# A helical minibinder against a bacterial response regulator

The target is a response regulator from Hyphomicrobiales, and the sequence used here may cover just one domain of it.

Target sequence: MTQSVPLLVVEDEALLLLDVQDGLEGAGYAVLGAASGREALALMDIHLDSIRALVTDIDIGSDSITGWDLAQRAREAKPHLPVIYMTGASADQWTSRGVPHSVLLHKPFASAQLITAVSQLLNSSTDIAAGPGTE

The site is mostly helical. It combines the target's nonpolar A14, L15, L17 and L18 with its acidic D19, D22 and E25, along with G23, G26 and the loop residue A35. The binder has 76 residues and meets this surface with helices 1 and 3.

Starting binder: MSIFEIYDILLEILEEYGDEHPEEFSDDPEELTRQVYEFFKRLLKDYDGLSDEEIYQLARIAGRRYRRRIRRLAAQ

Backbone model:
């Protein structure tokens, strides 16, 4: 039951969104896909308590809503929500604009790289070794 | 028709055809992509809304999903 909590994936390039969603689903993750910032906000308004992580392109093409904005909004509601950013640009803005403990993936990346990043980030959030030292 | 709608239709056709003609599709991912690309090209020959590169990328994605489906069914 709890293992079916979806990842929210935001990418305005349709072929990349299809590819990313299929790759994550093939690795066993449930996925909600959004092809625009507006769609992403609508899905967040409905599902934010039910998403496990946000995977978002930084530059979401056709409107003014960025992956920075989405991550910030999500973290206001869920301060520890795992966040992965995808970018075709340099990492310069990520050090100042990225939410804490987020991960950055540079396009192009293999599906395996994304799957590994998601797995590692979700494990860090539920790290068994962190339990004895942190609670 | 959006590319998402086209992909859904093509994937459904691929899965139905593949179930009836499993011998036409290789288990090798690279060869499967080429086979699915040619299959989609035939289905789309009168449709000019997609470039050959876009059709190839749809074939790569659909082929990968189809291969997982076939492997899951064989494991049951």

All structures here are models, and every statement about binding is a prediction based on scoring the modeled interface, not a measurement. Each variant makes one swap in the binder and is compared with the parent, the best design up to that point.

## The binder's loop and helices 1 and 2

What happens when H21N puts a small amide in a binder loop? The variant ranks better and becomes the parent. Neither histidine nor asparagine holds a steady contact with the target here. Asparagine often suits turns, so it may help the loop, but the contacts offer no explanation.

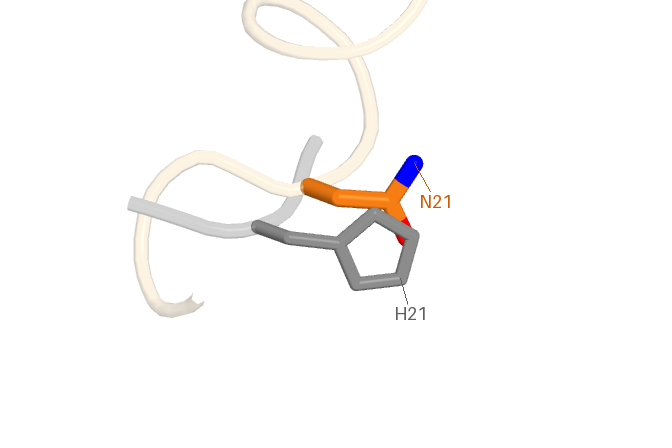
H21N has no target residue near enough to draw; in these close-ups the old side chain is gray, the new one orange and the target's residues blue. The close-ups each come from a single predicted structure, whose polar contacts are dashed; a bond that most other predictions lack is treated as absent in the text.

How does E38R, a charge reversal on helix 2, compare? Predicted affinity is higher, and R38 is carried forward alongside N21. This position has no lasting target contact before or after. A more positive binder might suit the acidic site from a distance, though that is only an inference.

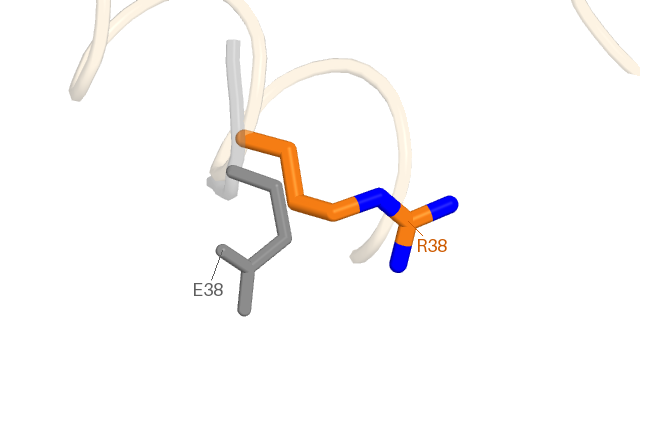
E38R in close-up, with no target residue in drawing range.

Does it matter if I6V trims one carbon from a side chain on helix 1? The ranking is about the same, so the parent keeps I6. Neither residue engages the target steadily, and the model appears to tolerate the smaller one.

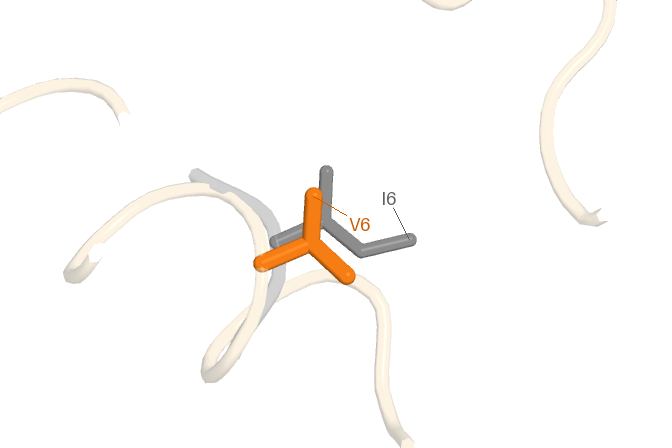
The I6V swap, too far from the target for any of its residues to appear.

## Helix 3 and the target's acidic patch

What does removing a methyl group with A62G do? The swap is computed to be strongly unfavorable. Position 62 has no steady target contact in either form, yet the interface shifts. The binder's I3 and Q57 lose the target's L15, and its F4 loses L18. Meanwhile its Y7 gains contact with the target's A14 and L15, and its R65 packs against D22. Glycine tends to destabilize helices, so it may disturb how helix 3 sits.

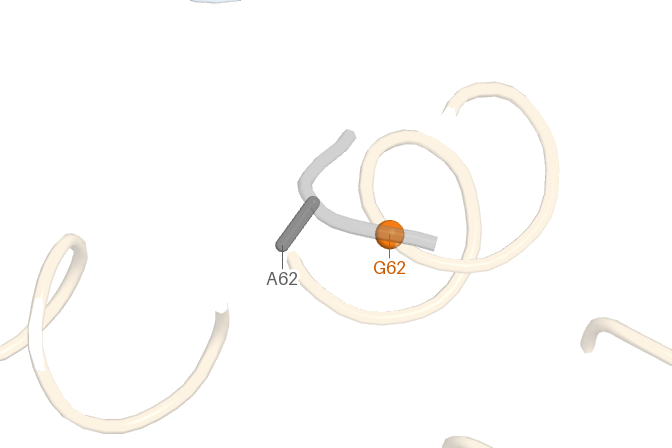
A62G, shown without target residues because none lies close enough.

Can R60Q trade a charged side chain for a neutral, polar one? This variant ranks far worse. The binder's R60 forms a salt bridge with the target's D19, whereas glutamine makes no stable contact. The binder's R64 also loses its hydrogen bond to the D19 backbone, suggesting that R60 helps hold its neighbor in place.

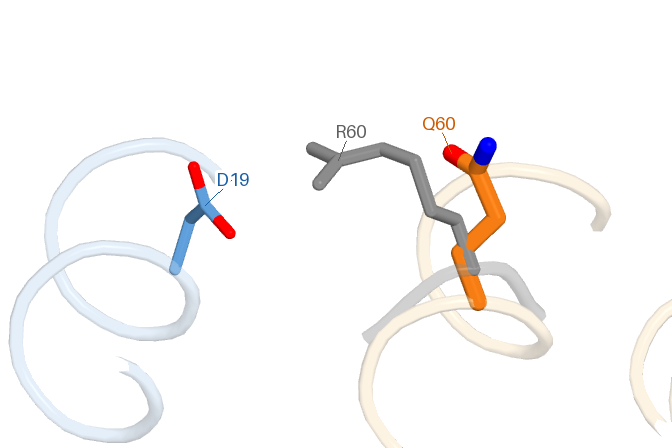
R60Q beside the target's D19.

How does histidine fare one turn along, in R64H? It is far inferior by the score. In the parent, R64 forms salt bridges with the target's D19 and D22 and hydrogen-bonds to the D19 backbone. With histidine, the model finds no reliable binding arrangement. Shorter and mostly uncharged, it probably cannot span the two acids.

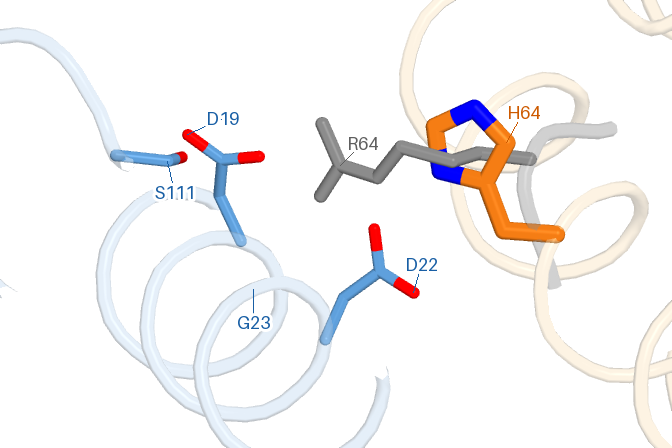
R64H with the target's D19, D22, G23 and S111.

What about R68K, which keeps the positive charge? Predicted affinity is much lower. The parent's R68 lies against the target's G26 and holds D22 through both a salt bridge and a backbone hydrogen bond. Lysine makes only a hydrogen bond to the G26 backbone. Elsewhere, the binder's Y7 gains a hydrogen bond to D22, but its F4 loses the target's A14 and A35, and its R65 loses the salt bridge to E25. Arginine's broad guanidinium group seems to matter beyond its charge.

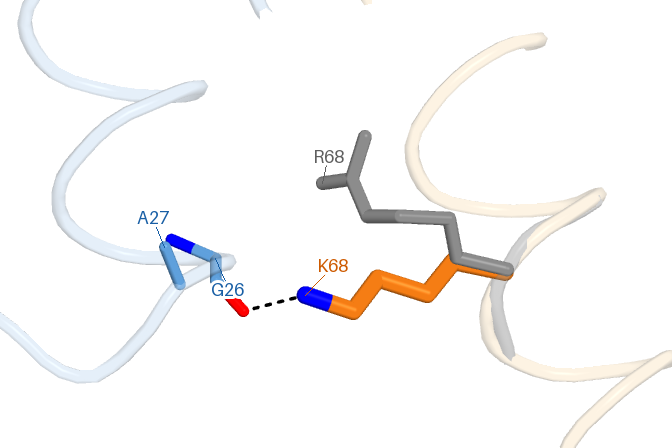
R68K near the target's G26 and A27, with the old binder laid onto the new pose.

Is there a place for another arginine, through I61R? The variant ranks far lower. The binder's I61 packs against the target's L18, D19 and D22, where the nonpolar and acidic surfaces meet. The arginine variant cannot be placed with confidence. Despite the nearby acids, this spot probably calls for compact nonpolar packing.

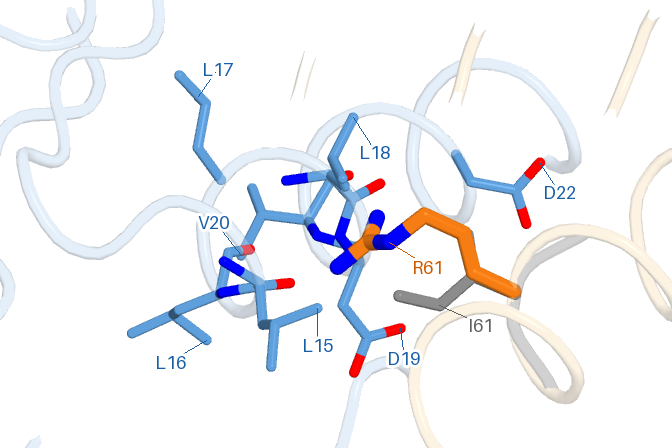
I61R laid onto the earlier design's pose, among the target's L15, L16, L17, L18, D19, V20 and D22.

Where does R64N, with its short amide, leave the design? It ranks far worse than the parent. Asparagine touches and hydrogen-bonds to the target's D22, but both of arginine's salt bridges and its bond to the D19 backbone are gone. The binder's R65 loses its own salt bridge to D22 as well. One neutral hydrogen bond appears to be a poor substitute for that network.

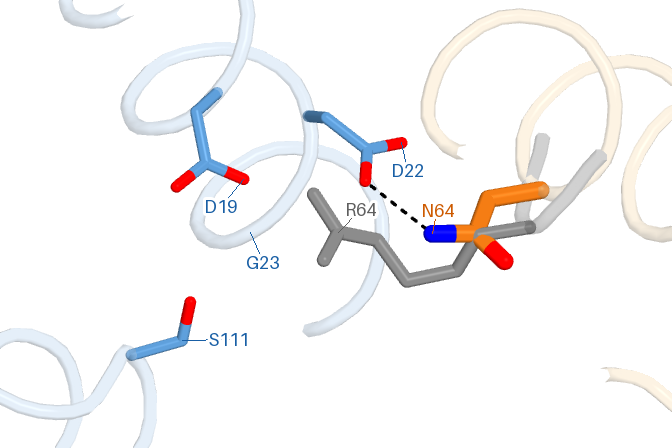
R64N and the surrounding target residues D19, D22, G23 and S111.

What if I61E brings in a negative charge? The result is computed to be highly unfavorable. Isoleucine's packing against the target's L18, D19 and D22 gives way to an uncertain pose. A carboxylate here would likely repel the two aspartates and offer little to the leucine.

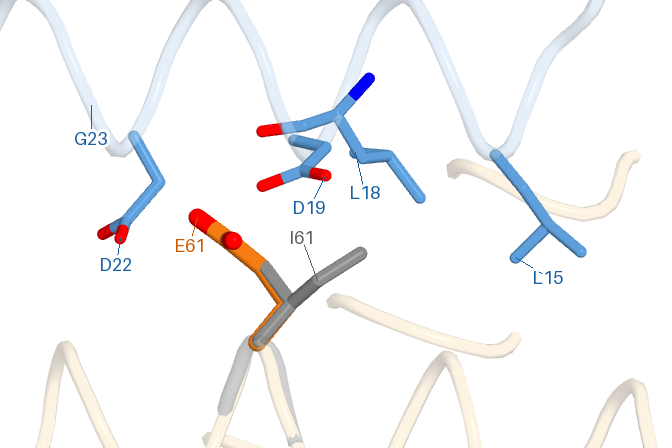
I61E laid onto the earlier design's pose, with the target's L15, L18, D19, D22 and G23.

Could leucine, which favors helices, serve in R64L? Predicted affinity drops sharply, and no dependable complex emerges. Leucine can form neither salt bridges nor side-chain hydrogen bonds, so the target's D19 and D22 would lose a partner they share.

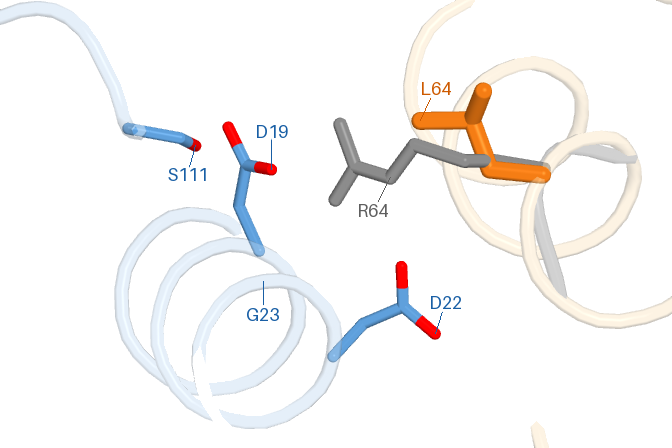
R64L laid onto the earlier design's pose, near the target's D19, D22, G23 and S111.

Does I61F, larger but still nonpolar, suit the site? It is far inferior by the score, and its placement on the target is uncertain. The flat ring may not fit where isoleucine nestles against the target's L18, D19 and D22. Taken with the arginine and glutamate variants, this suggests that shape matters here as well as nonpolar character.

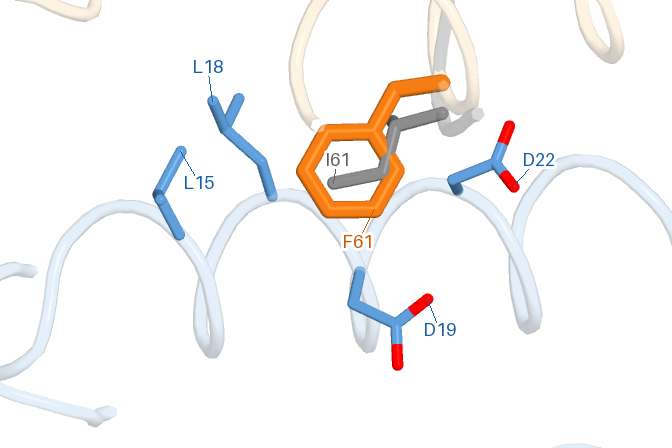
I61F with the target's L15, L18, D19 and D22.

How does the neutral amide of R68Q perform? The variant ranks much lower. Arginine's contacts with the target's D22 and G26 are replaced by no trustworthy pose. As with lysine, the likely problem is the loss of a long side chain whose tip can grip D22.

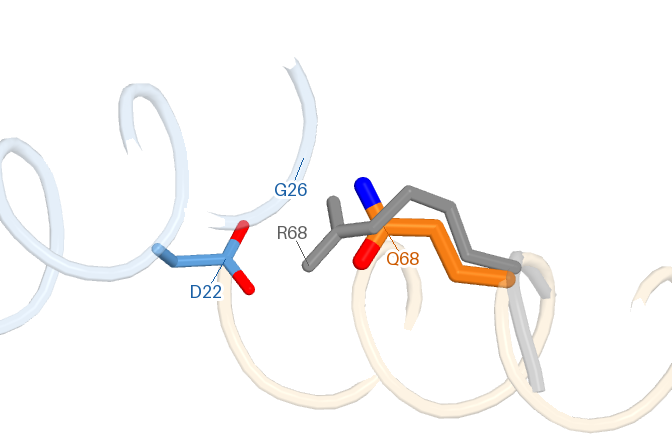
R68Q laid onto the earlier design's pose, beside the target's D22 and G26.

## Positions along helices 1 and 3

What follows when I13E turns a nonpolar residue on helix 1 into an acid? The variant is superior by the score and becomes the parent, now carrying N21, R38 and E13. Neither side chain is in steady contact with the target, so the contacts leave the gain unexplained. It does caution against reading E38R as a general preference for positive charge.

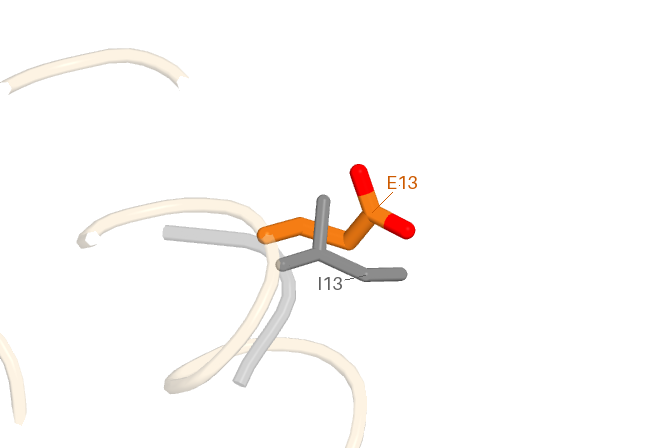
I13E in close-up, with no target residue near enough to show.

What does the small, branched valine of R64V do on helix 3? It ranks far worse, and the model cannot settle on a complex. Valine has neither the reach nor the charge with which arginine links the target's D19 and D22, which probably accounts for the loss.

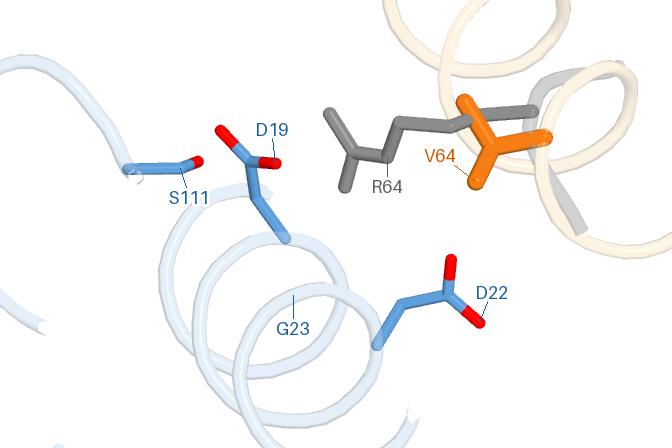
R64V with the target's D19, D22, G23 and S111.

Can Y7L replace an aromatic ring on helix 1 with an aliphatic side chain? Predicted affinity is far lower. The binder's Y7 rests against the target's L18, while the leucine variant has no convincing pose. Tyrosine's larger surface may be needed to cover L18 or to brace the binder's helices, and this one swap cannot separate those roles.

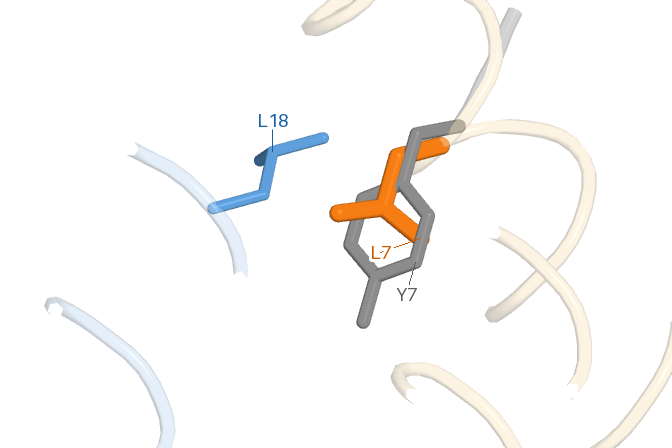
Y7L laid onto the earlier design's pose, next to the target's L18.

What comes of reversing a charge on helix 1 with E12R? The ranking is essentially unchanged, and E12 stays. Neither residue makes a persistent target contact, and the added positive charge brings no clear predicted benefit.

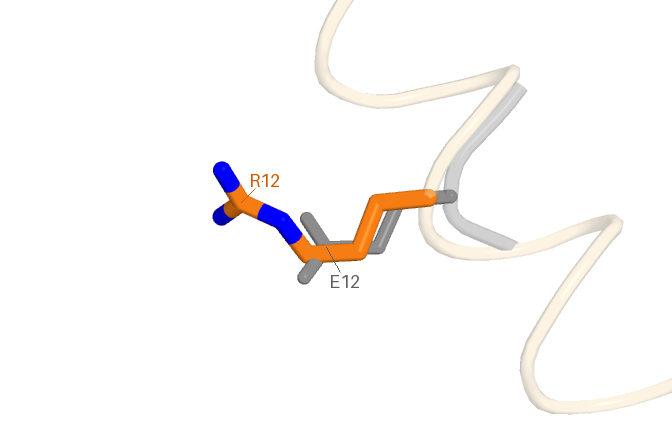
The E12R swap, with no target residue close enough to be drawn.

How does R64K, another long and positive side chain, compare? It ranks worse, though by less than the other swaps at this position. Lysine keeps the salt bridges to the target's D19 and D22 but lacks the hydrogen bond to the D19 backbone, and the binder's R65 loses its salt bridge to D22. Length and charge seem to do much of the work, with arginine's extra hydrogen-bond donors completing the network.

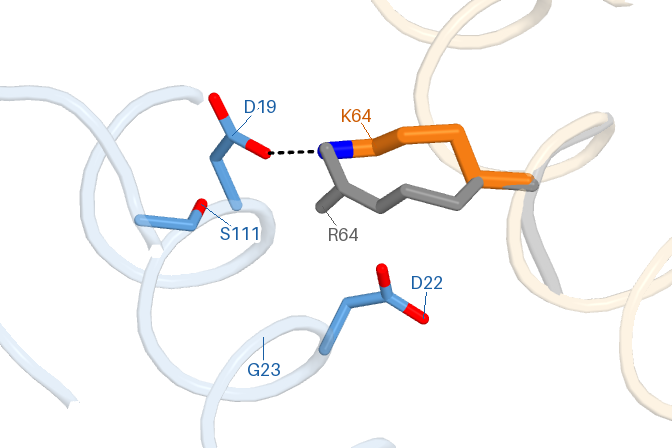
R64K among the target's D19, D22, G23 and S111.

## What the target wants from a binder

The best design carries I13E, H21N and E38R. It ranks far better than the start, and its interface is predicted with confidence.

Final binder: MSIFEIYDILLEELEEYGDENPEEFSDDPEELTRQVYRFFKRLLKDYDGLSDEEIYQLARIAGRRYRRRIRRLAAQ

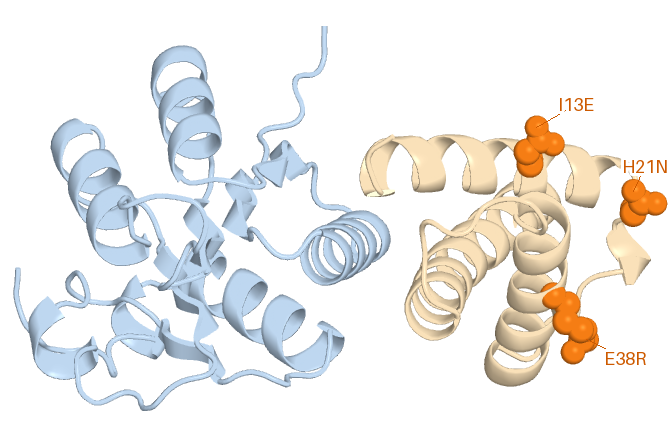
The whole final complex, with the target pale blue, the binder pale orange and the side chains changed by I13E, H21N and E38R as orange spheres.

None of the retained swaps contacts the target steadily. The modeled interface matches the starting one, except that the binder's R68 no longer hydrogen-bonds to the D22 backbone.

The predictions favor nonpolar cover for the target's leucine-rich patch. The binder's F4 lies against A14, L17, L18 and A35, while its I3, E54, Q57 and L58 surround L15, although none of these binder positions was varied. Over the target's L18, the models prefer tyrosine to leucine at binder position 7, and isoleucine to charged or aromatic residues at 61.

For the acidic patch, they favor a row of arginines on helix 3. The binder's R60 pairs with the target's D19, R64 with D19 and D22, R65 (not varied) with D22 and E25, and R68 with D22 while resting on G26.

The predictions argue against neutral residues at binder positions 60, 64 and 68, against even lysine at 64 and 68, and against glycine at 62. They favor keeping this contact face intact and looking for gains in the loop and helix positions away from it.